The target was a YugN-like family protein from Bacillales, possibly a single domain of it: MKIENTGFENERVELSRLTDIMEDLGFDLAGQWDYERVTFDRKFETKEGTFYLRLQGYAVEGDIGGSHAIINLMTPLLGKHYYPHGVEYGEGETFPSNIVSTSTSLLKQAKERMDSIK

The starting design was a 74-residue minibinder: QLSDDEINREFFRRLEREFRRTGDLRAAKISAYAFLESHPGFDPSKPPKSEEVGREYRRAMRRIKRMKERRARQ

The predicted pose of the binder on its target:
């Protein structure tokens, strides 16, 4: 599920600043296979299932392996883990209301922090 | 329905095509990543599954780097 109207789409931020903000909010930086794409995941383990809040981006200046990279942010995603196949981020999924509200709150906090460092 | 490798191949082609057309690598990236966002089941954090597509990625990135350097000298 896309989480729209968060102000993240095409927002630009320096990678080290972004990483500090997202990790302070409980996101983990996923493994990288190139020098451009970044993915932050926040896991929710609940009685109703395992869910992930995902923020993705890509380097538009510098690269991830360098000393400086400016990241362009994509639309955040909320997904449900389907054992054993993986996480589904597509349309048509239903999420517990507390997961949706927590995800929205975390993204608002992240956006406010990113705005404060500009 | 496109496979993950087919989506990656199309991403690389779009990125290079848009950069060649406009000379603006940032705009080309925005366009190419918009294509990835149109496939919500695709996971951009994972590498291409085949070695062939991985090689295609590296070749495309080298061509883009050469074009960028050439345009910067003009």
């Amino acid at each position: 599920m896309k989480i729209e109207n968060t102000g993240f789409e095409n927002e630009r931020v320096e990678l080290s600043r972004l990483t500090d903000i997202m990790e302070d909010l409980g996101f983990d930086l996923a493994g990288q296979w190139d020098y451009e794409r970044v993915t932050f995941d926040r896991k929710f383990e609940t009685k109703e299932g395992t869910f992930y809040l995902r923020l993705q981006g890509y380097a538009v200046e510098g690269d991830i392996g360098g000393s400086h990279a400016i990241i362009n942010l994509m639309t955040p995603l909320l997904g449900k883990h389907y054992y054993p196949h993986g996480v589904e981020y597509g349309e048509g999924e239903t999420f517990p209301s507390n997961i949706v509200s927590t995800s929205t709150s975390l993204l608002k906090q992240a956006k406010e922090r990113m705005d404060s460092i500009k | 329905q496109l496979s993950d490798d087919e989506i990656n191949r199309e991403f690389f082609r779009r990125l290079e095509r848009e950069f060649r057309r406009t000379g603006d690598l940032r705009a080309a990236k925005i366009s190419a990543y918009a294509f990835l966002e149109s496939h919500p089941g695709f996971d951009p954090s994972k590498p291409p599954k085949s070695e062939e597509v991985g090689r295609e990625y590296r070749r495309a990135m080298r061509r883009i780097k050469r074009m960028k350097e050439r345009r910067a000298r003009q």

The site spanned target strands carrying Arg37, Arg54, Gln56, Tyr58 and Val60, and loops carrying Trp33, Asp34, Glu36 and Met74. The binder met it mainly with its second helix and the following loop, with smaller contributions from its first and third helices. All structures and outcomes here were computed, and none were measured. Each step mutated the parent sequence, meaning the best design up to that point, and was judged against it.

The first step changed Ile30 to Trp in the binder's second helix, where isoleucine had only grazed target Asn10, Tyr58 and Asn72. The mutation was predicted to destabilize the complex severely, and the parent sequence was kept. No reliable pose emerged, so the new contacts were unknown. The bulky indole may have needed more room than the position offered.

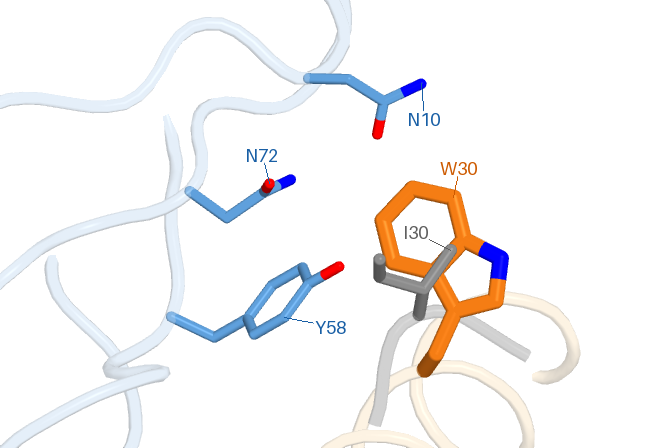
Ile30 to Trp near target Asn10, Tyr58 and Asn72, with the old side chain gray, the new one orange and target residues blue. Here and below, any dashes link polar atoms that lie close in one sampled model; the text follows the consensus of the predictions, so the two can differ.

Next came binder Tyr33 to Glu with Tyr57 to Gln. Tyr33, in the second helix, had hydrogen-bonded to target Glu36 and Arg37 and rested against Tyr58 and Met74. Tyr57, in the third, had leaned on target Trp33 and Asp34. With both applied, predicted binding was greatly reduced. The variant could not be placed with confidence, perhaps because two broad aromatic surfaces had gone at once.

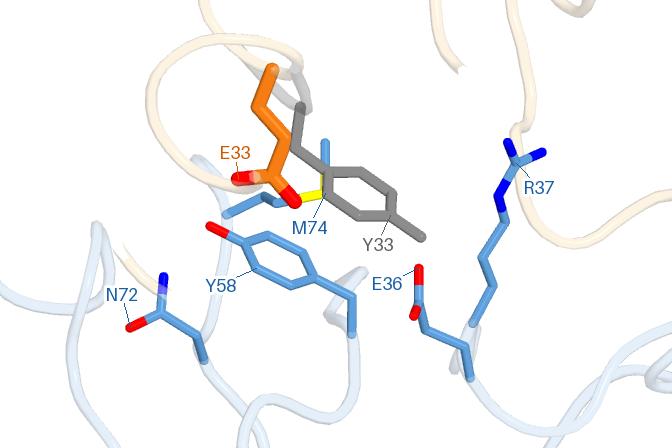
Tyr33 to Glu, laid onto the earlier pose, with target Glu36, Arg37, Tyr58 and Met74.

Another step paired binder Lys29 to Ile with Phe42 to Glu. Lys29, in the second helix, had formed a salt bridge with target Glu36, hydrogen-bonded to the Ala59 backbone and lain against Tyr58. Phe42, in the loop, had just brushed target Arg37. Predicted affinity sank far below that of the parent sequence, again without a dependable pose. Isoleucine could supply neither of lysine's polar bonds, though either mutation might have been responsible.

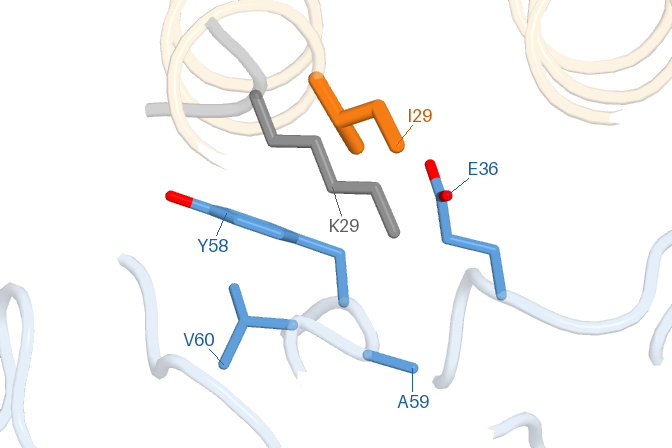
Lys29 to Ile, laid onto the earlier pose, with target Glu36, Tyr58, Ala59 and Val60.

Asp43 to Asn altered a binder loop residue that had formed a salt bridge with target Arg54. The modelled complex was destabilized. Asparagine made only faint contact with target Thr39, Arg54 and Gln56. Since the two side chains are similar in size, the missing negative charge was the likely cause.

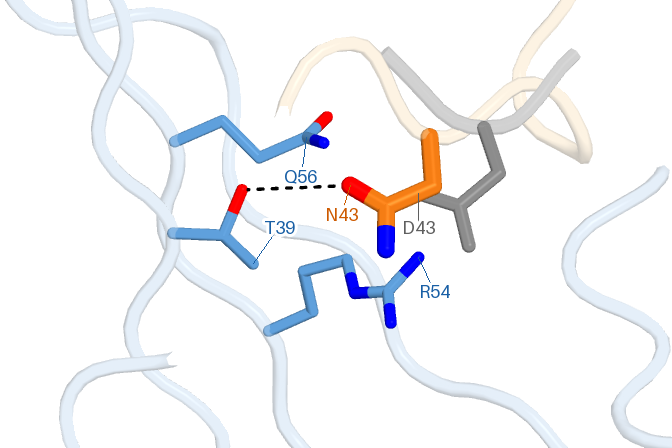
Asp43 to Asn with target Thr39, Arg54 and Gln56.

Ile30 to Leu revisited the binder position lying loosely against target Asn10, Tyr58 and Asn72. Binding was predicted to be reduced. Leucine still skimmed Asn10 and Tyr58, and such sparse contacts did not explain the loss. Together with the tryptophan result, it suggested that shape mattered here, since even an isomer fell short.

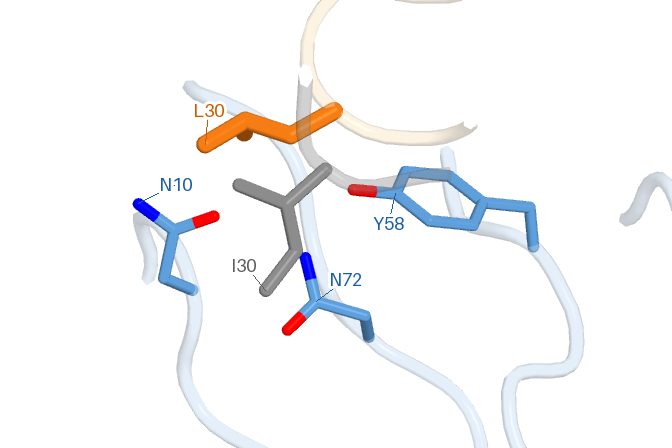
Ile30 to Leu with target Asn10, Tyr58 and Asn72.

Pro44 to Phe changed a binder loop residue that had sat against target Arg37 and Gln56, its backbone hydrogen-bonding to Trp33 and Arg37. Predicted affinity rose, and the variant became the parent sequence. Phenylalanine kept the contacts with Arg37 and Gln56 and reached Met74, while binder Ser45 took over the backbone bond to target Trp33. In this setting, a nonpolar ring against methionine may have helped, as may the small adjustments around it.

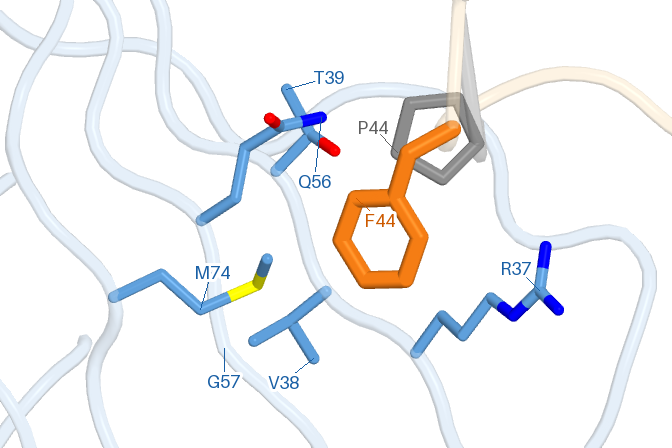
Pro44 to Phe with target Arg37, Thr39, Gln56 and Met74.

The following step combined Asp43 to Lys with Pro48 to Tyr in the binder loop. Asp43 had paired with target Arg54, and Pro48 had rested on target Trp33. The pair was predicted to destabilize the complex and was dropped. Lys43 found no steady partner, and Tyr48 traded the tryptophan contact for a hydrogen bond to target Asp34. A positive charge near Arg54 and less cover for Trp33 were both plausible costs.

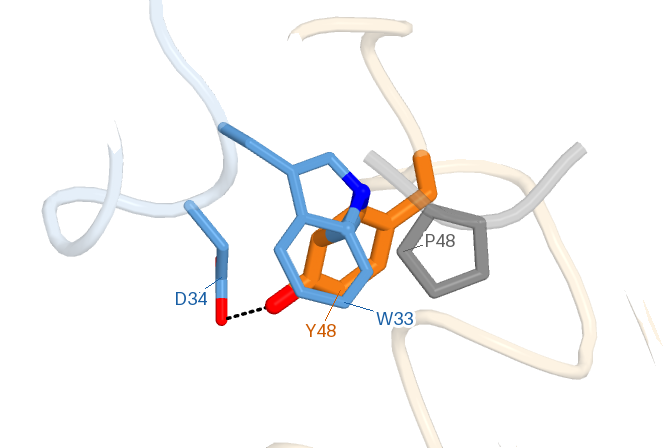
Pro48 to Tyr with target Trp33 and Asp34, the old binder laid onto the new pose.

Binder Asp43 to Asn was then tried alongside Phe44 to Ile, replacing the partner of target Arg54 and the ring lying against Arg37, Gln56 and Met74. Computed binding was reduced. The salt bridge disappeared, and isoleucine kept Arg37 and Gln56 but missed Met74. Because Asn43 had already been unfavorable alone, this revealed little about isoleucine.

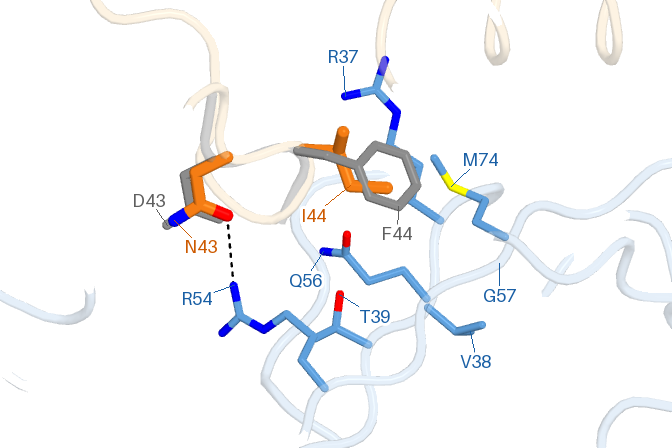
Phe44 to Ile and Asp43 to Asn with target Arg37, Arg54, Gln56 and Met74.

Asn8 to Phe, in the binder's first helix, came with Gly54 to Leu, in its third. Neither old residue had a steady target contact in the parent sequence. Predicted affinity climbed, and both mutations were carried forward. Each new side chain settled against target Trp33, while binder Tyr57 gained a hydrogen bond to target Arg37 and binder Met61 met target Glu36. Burying more of the indole with nonpolar groups probably helped, although the two contributions could not be separated.

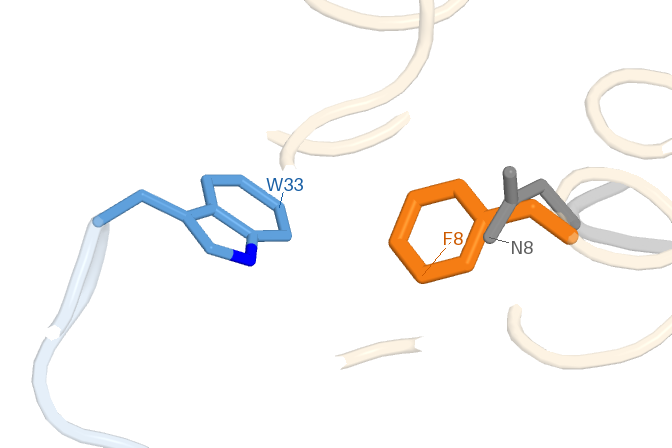
Asn8 to Phe with target Trp33.

Binder Tyr33 to Phe removed the hydroxyl from a residue that had hydrogen-bonded to target Arg37 and pressed against Arg37, Tyr58 and Met74. The modelled complex lost stability, so tyrosine stayed. Phenylalanine still met Tyr58 and Met74 but lost Arg37 altogether, suggesting that the hydroxyl's bond mattered beyond the ring's packing.

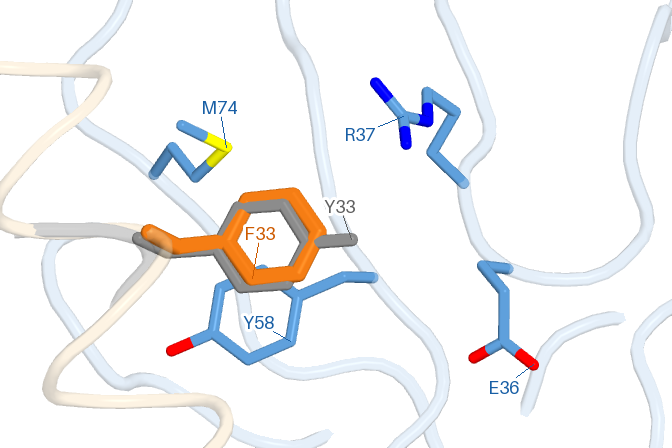
Tyr33 to Phe with target Glu36, Arg37, Tyr58 and Met74.

Binder Arg26 to Phe was next combined with Phe44 to Glu. Arg26, in the second helix, had touched target Val60 and the like-charged Arg12 and formed a salt bridge with Glu61. Phe44 had covered target Arg37, Gln56 and Met74. Predicted binding was sharply reduced. Phe26 kept the packing but lost its charge pairing, while Glu44 kept its neighbors and added a salt bridge to target Arg37. Burying a carboxylate beside methionine may have cost more than the bridge repaid, but neither mutation was tested alone.

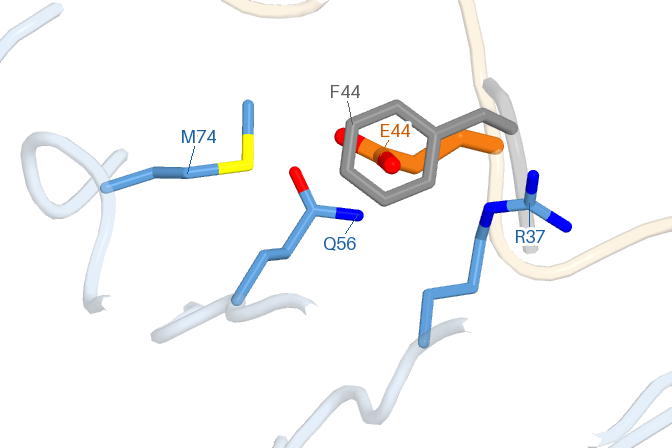
Phe44 to Glu with target Arg37, Gln56 and Met74.

Binder Lys29 to Trp and Lys46 to Ile followed. Lys29 had engaged target Glu36, Tyr58 and Ala59, and the backbone of Lys46, in the loop, had hydrogen-bonded to target Trp33. Computed affinity fell far below that of the parent sequence. The binder shifted, Trp29 lay against target Glu36, Arg37 and Tyr58 without lysine's polar bonds, and Ile46 hardly reached Trp33. Added bulk apparently could not make up for the lost bonds.

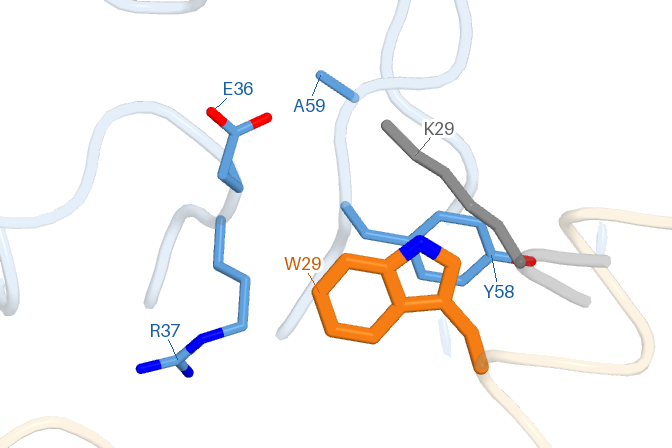
Lys29 to Trp with target Glu36, Arg37, Tyr58 and Ala59.

The next step joined binder Asp5 to Glu with Arg26 to Ile. Asp5, in the first helix, had no lasting target contact, whereas Arg26 lay among target Arg12, Val60 and Glu61. The pair was predicted to stabilize the complex and entered the parent sequence. Glu5 remained unengaged, and Ile26 touched only Val60. A compact nonpolar contact without repulsion from Arg12 may have outweighed the lost Glu61 salt bridge, though an indirect effect of Glu5 remained possible.

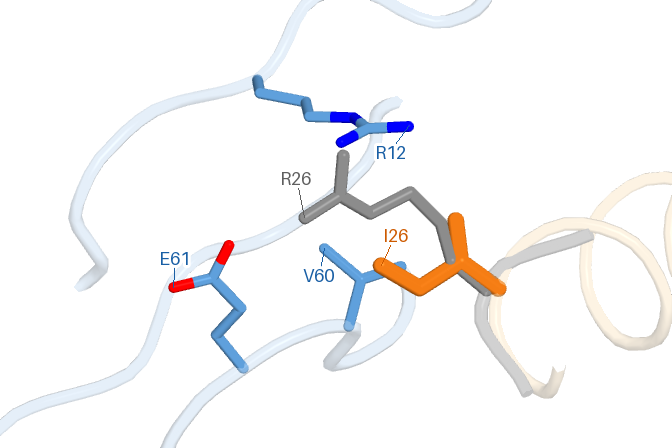
Arg26 to Ile with target Arg12, Val60 and Glu61.

Phe44 to Pro restored the binder's original loop residue in place of the ring against target Arg37, Gln56 and Met74. Predicted binding was roughly maintained, and the parent sequence kept phenylalanine. Proline touched Gln56 and made backbone bonds to target Trp33 and Arg37, but missed Met74. The ring's earlier advantage thus seemed to depend on context, perhaps mattering less once other positions had improved.

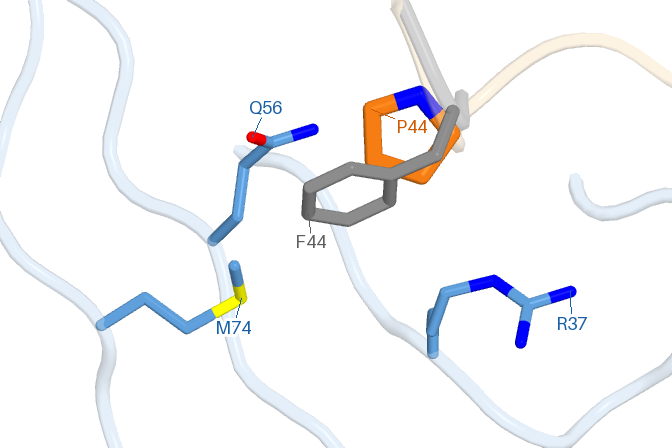
Phe44 to Pro with target Arg37, Gln56 and Met74.

Binder Lys29 to Pro with Phe44 to His changed the partner of target Glu36 and Ala59, along with the ring beside Arg37, Gln56 and Met74. Modelled affinity dropped steeply. The pose moved, Pro29 met target Glu36 and Tyr58 without polar bonds, and His44 retained only a backbone bond to target Trp33. Proline lacks a backbone amide hydrogen and may also have distorted the helix.

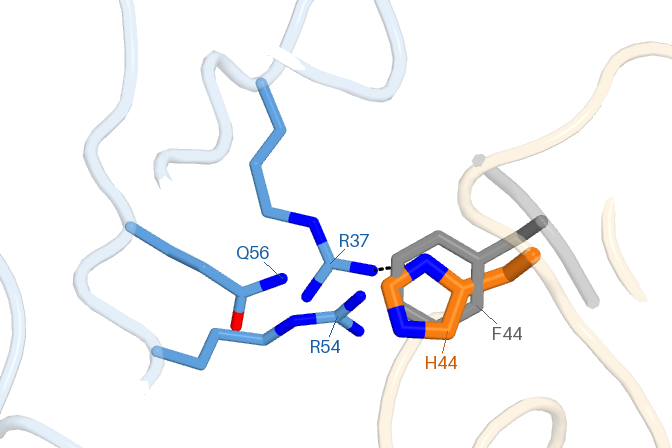
Phe44 to His with target Arg37, Arg54 and Gln56, the old binder laid onto the new pose.

Binder Lys29 to Tyr came with Tyr57 to His. Lys29 had bonded to target Glu36 and Ala59, while Tyr57 had rested on target Trp33 and Asp34 and hydrogen-bonded to Asp34 and Arg37. The computed complex was strongly destabilized. In a shifted pose, Tyr29 lay against target Arg37 and Tyr58, and the shorter His57 kept its packing but neither hydrogen bond. Losing polar anchors on two helices was the likely explanation.

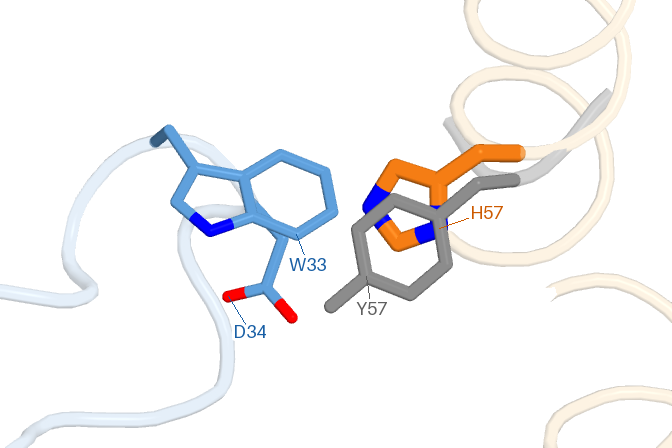
Tyr57 to His with target Trp33 and Asp34, the old binder laid onto the new pose.

Met61 to Tyr replaced a residue in the binder's third helix that had lain against target Glu36. Binding was predicted to be greatly reduced. Tyrosine scarcely touched Glu36. A rigid ring may have fitted less well than flexible methionine, but the contacts did not account for so large a loss.

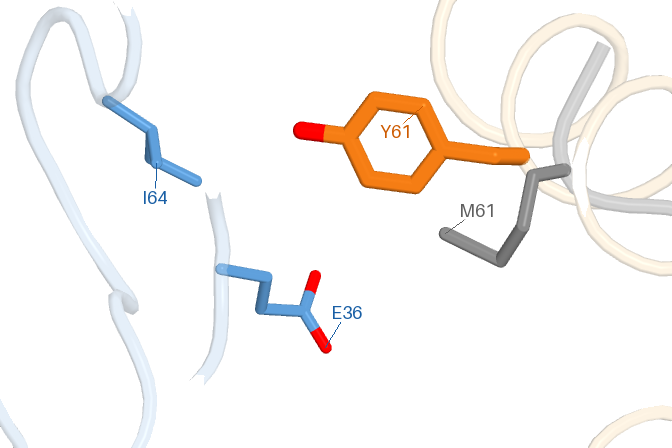
Met61 to Tyr with target Glu36 and Ile64.

Binder Leu54 to Tyr enlarged a side chain resting on target Trp33. Predicted affinity sank below that of the parent sequence. Tyrosine still touched Trp33, but binder Met61 lost contact with target Glu36, hinting that the larger ring had nudged the third helix.

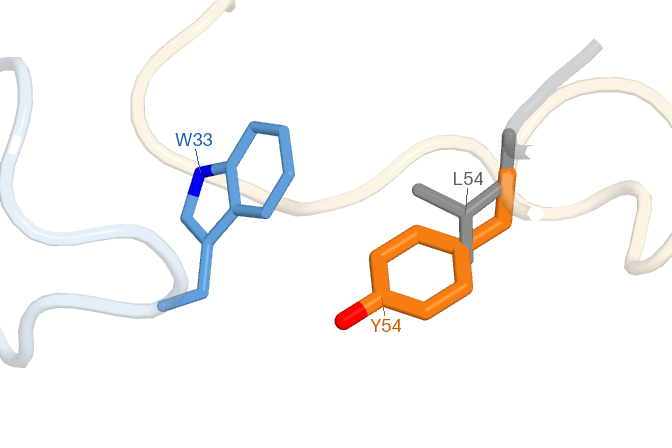
Leu54 to Tyr with target Trp33.

Binder Phe11 to Gln was paired with Ile26 to Thr. Phe11, in the first helix, had lightly touched target Arg37, and Ile26 had sat against target Val60. The modelled complex was destabilized, and neither mutation was kept. Gln11 hydrogen-bonded to Arg37 as binder Tyr57 lost its own bond there, and binder Met61 left target Glu36. Thr26 still met Val60. Swapping partners at Arg37 may have gained nothing, while threonine offered valine less nonpolar surface.

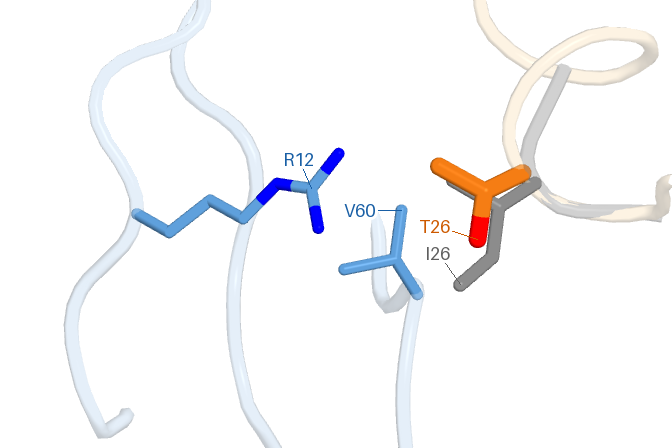
Ile26 to Thr with target Arg12 and Val60.

The best design overall carried Asp5 to Glu, Asn8 to Phe, Arg26 to Ile, Pro44 to Phe and Gly54 to Leu. It was predicted to bind far better than the start, with a confidently modelled interface.

Its sequence was: QLSDEEIFREFFRRLEREFRRTGDLIAAKISAYAFLESHPGFDFSKPPKSEEVLREYRRAMRRIKRMKERRARQ

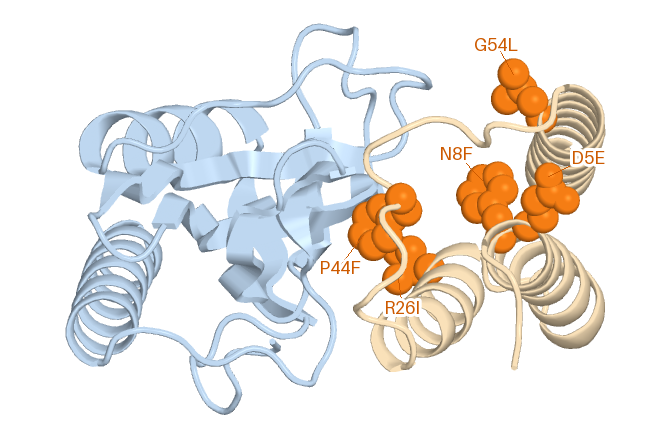
The final complex, with the target pale blue, the binder pale orange and side chains that differ from the start as orange spheres.

The predictions favored a binder that surrounded target Trp33 with nonpolar side chains, here Phe8, Pro47, Pro48, Leu54 and Tyr57. They also favored specific polar partners: binder Asp43 for target Arg54, the hydroxyl of binder Tyr33 for target Arg37, and binder Tyr57 for target Asp34 and Arg37. Every variant lacking binder Lys29, the partner of target Glu36 and Ala59, fared far worse, though each carried a second mutation.

Elsewhere, the models preferred isoleucine at binder position 30, methionine at 61 and, less certainly, isoleucine at 26 against target Val60. Position 44 ultimately accepted phenylalanine or proline. The changes to avoid were removing the charge at 43 or the hydroxyl at 33, placing large rings at 30, 54 or 61, and probably putting polar side chains at 44.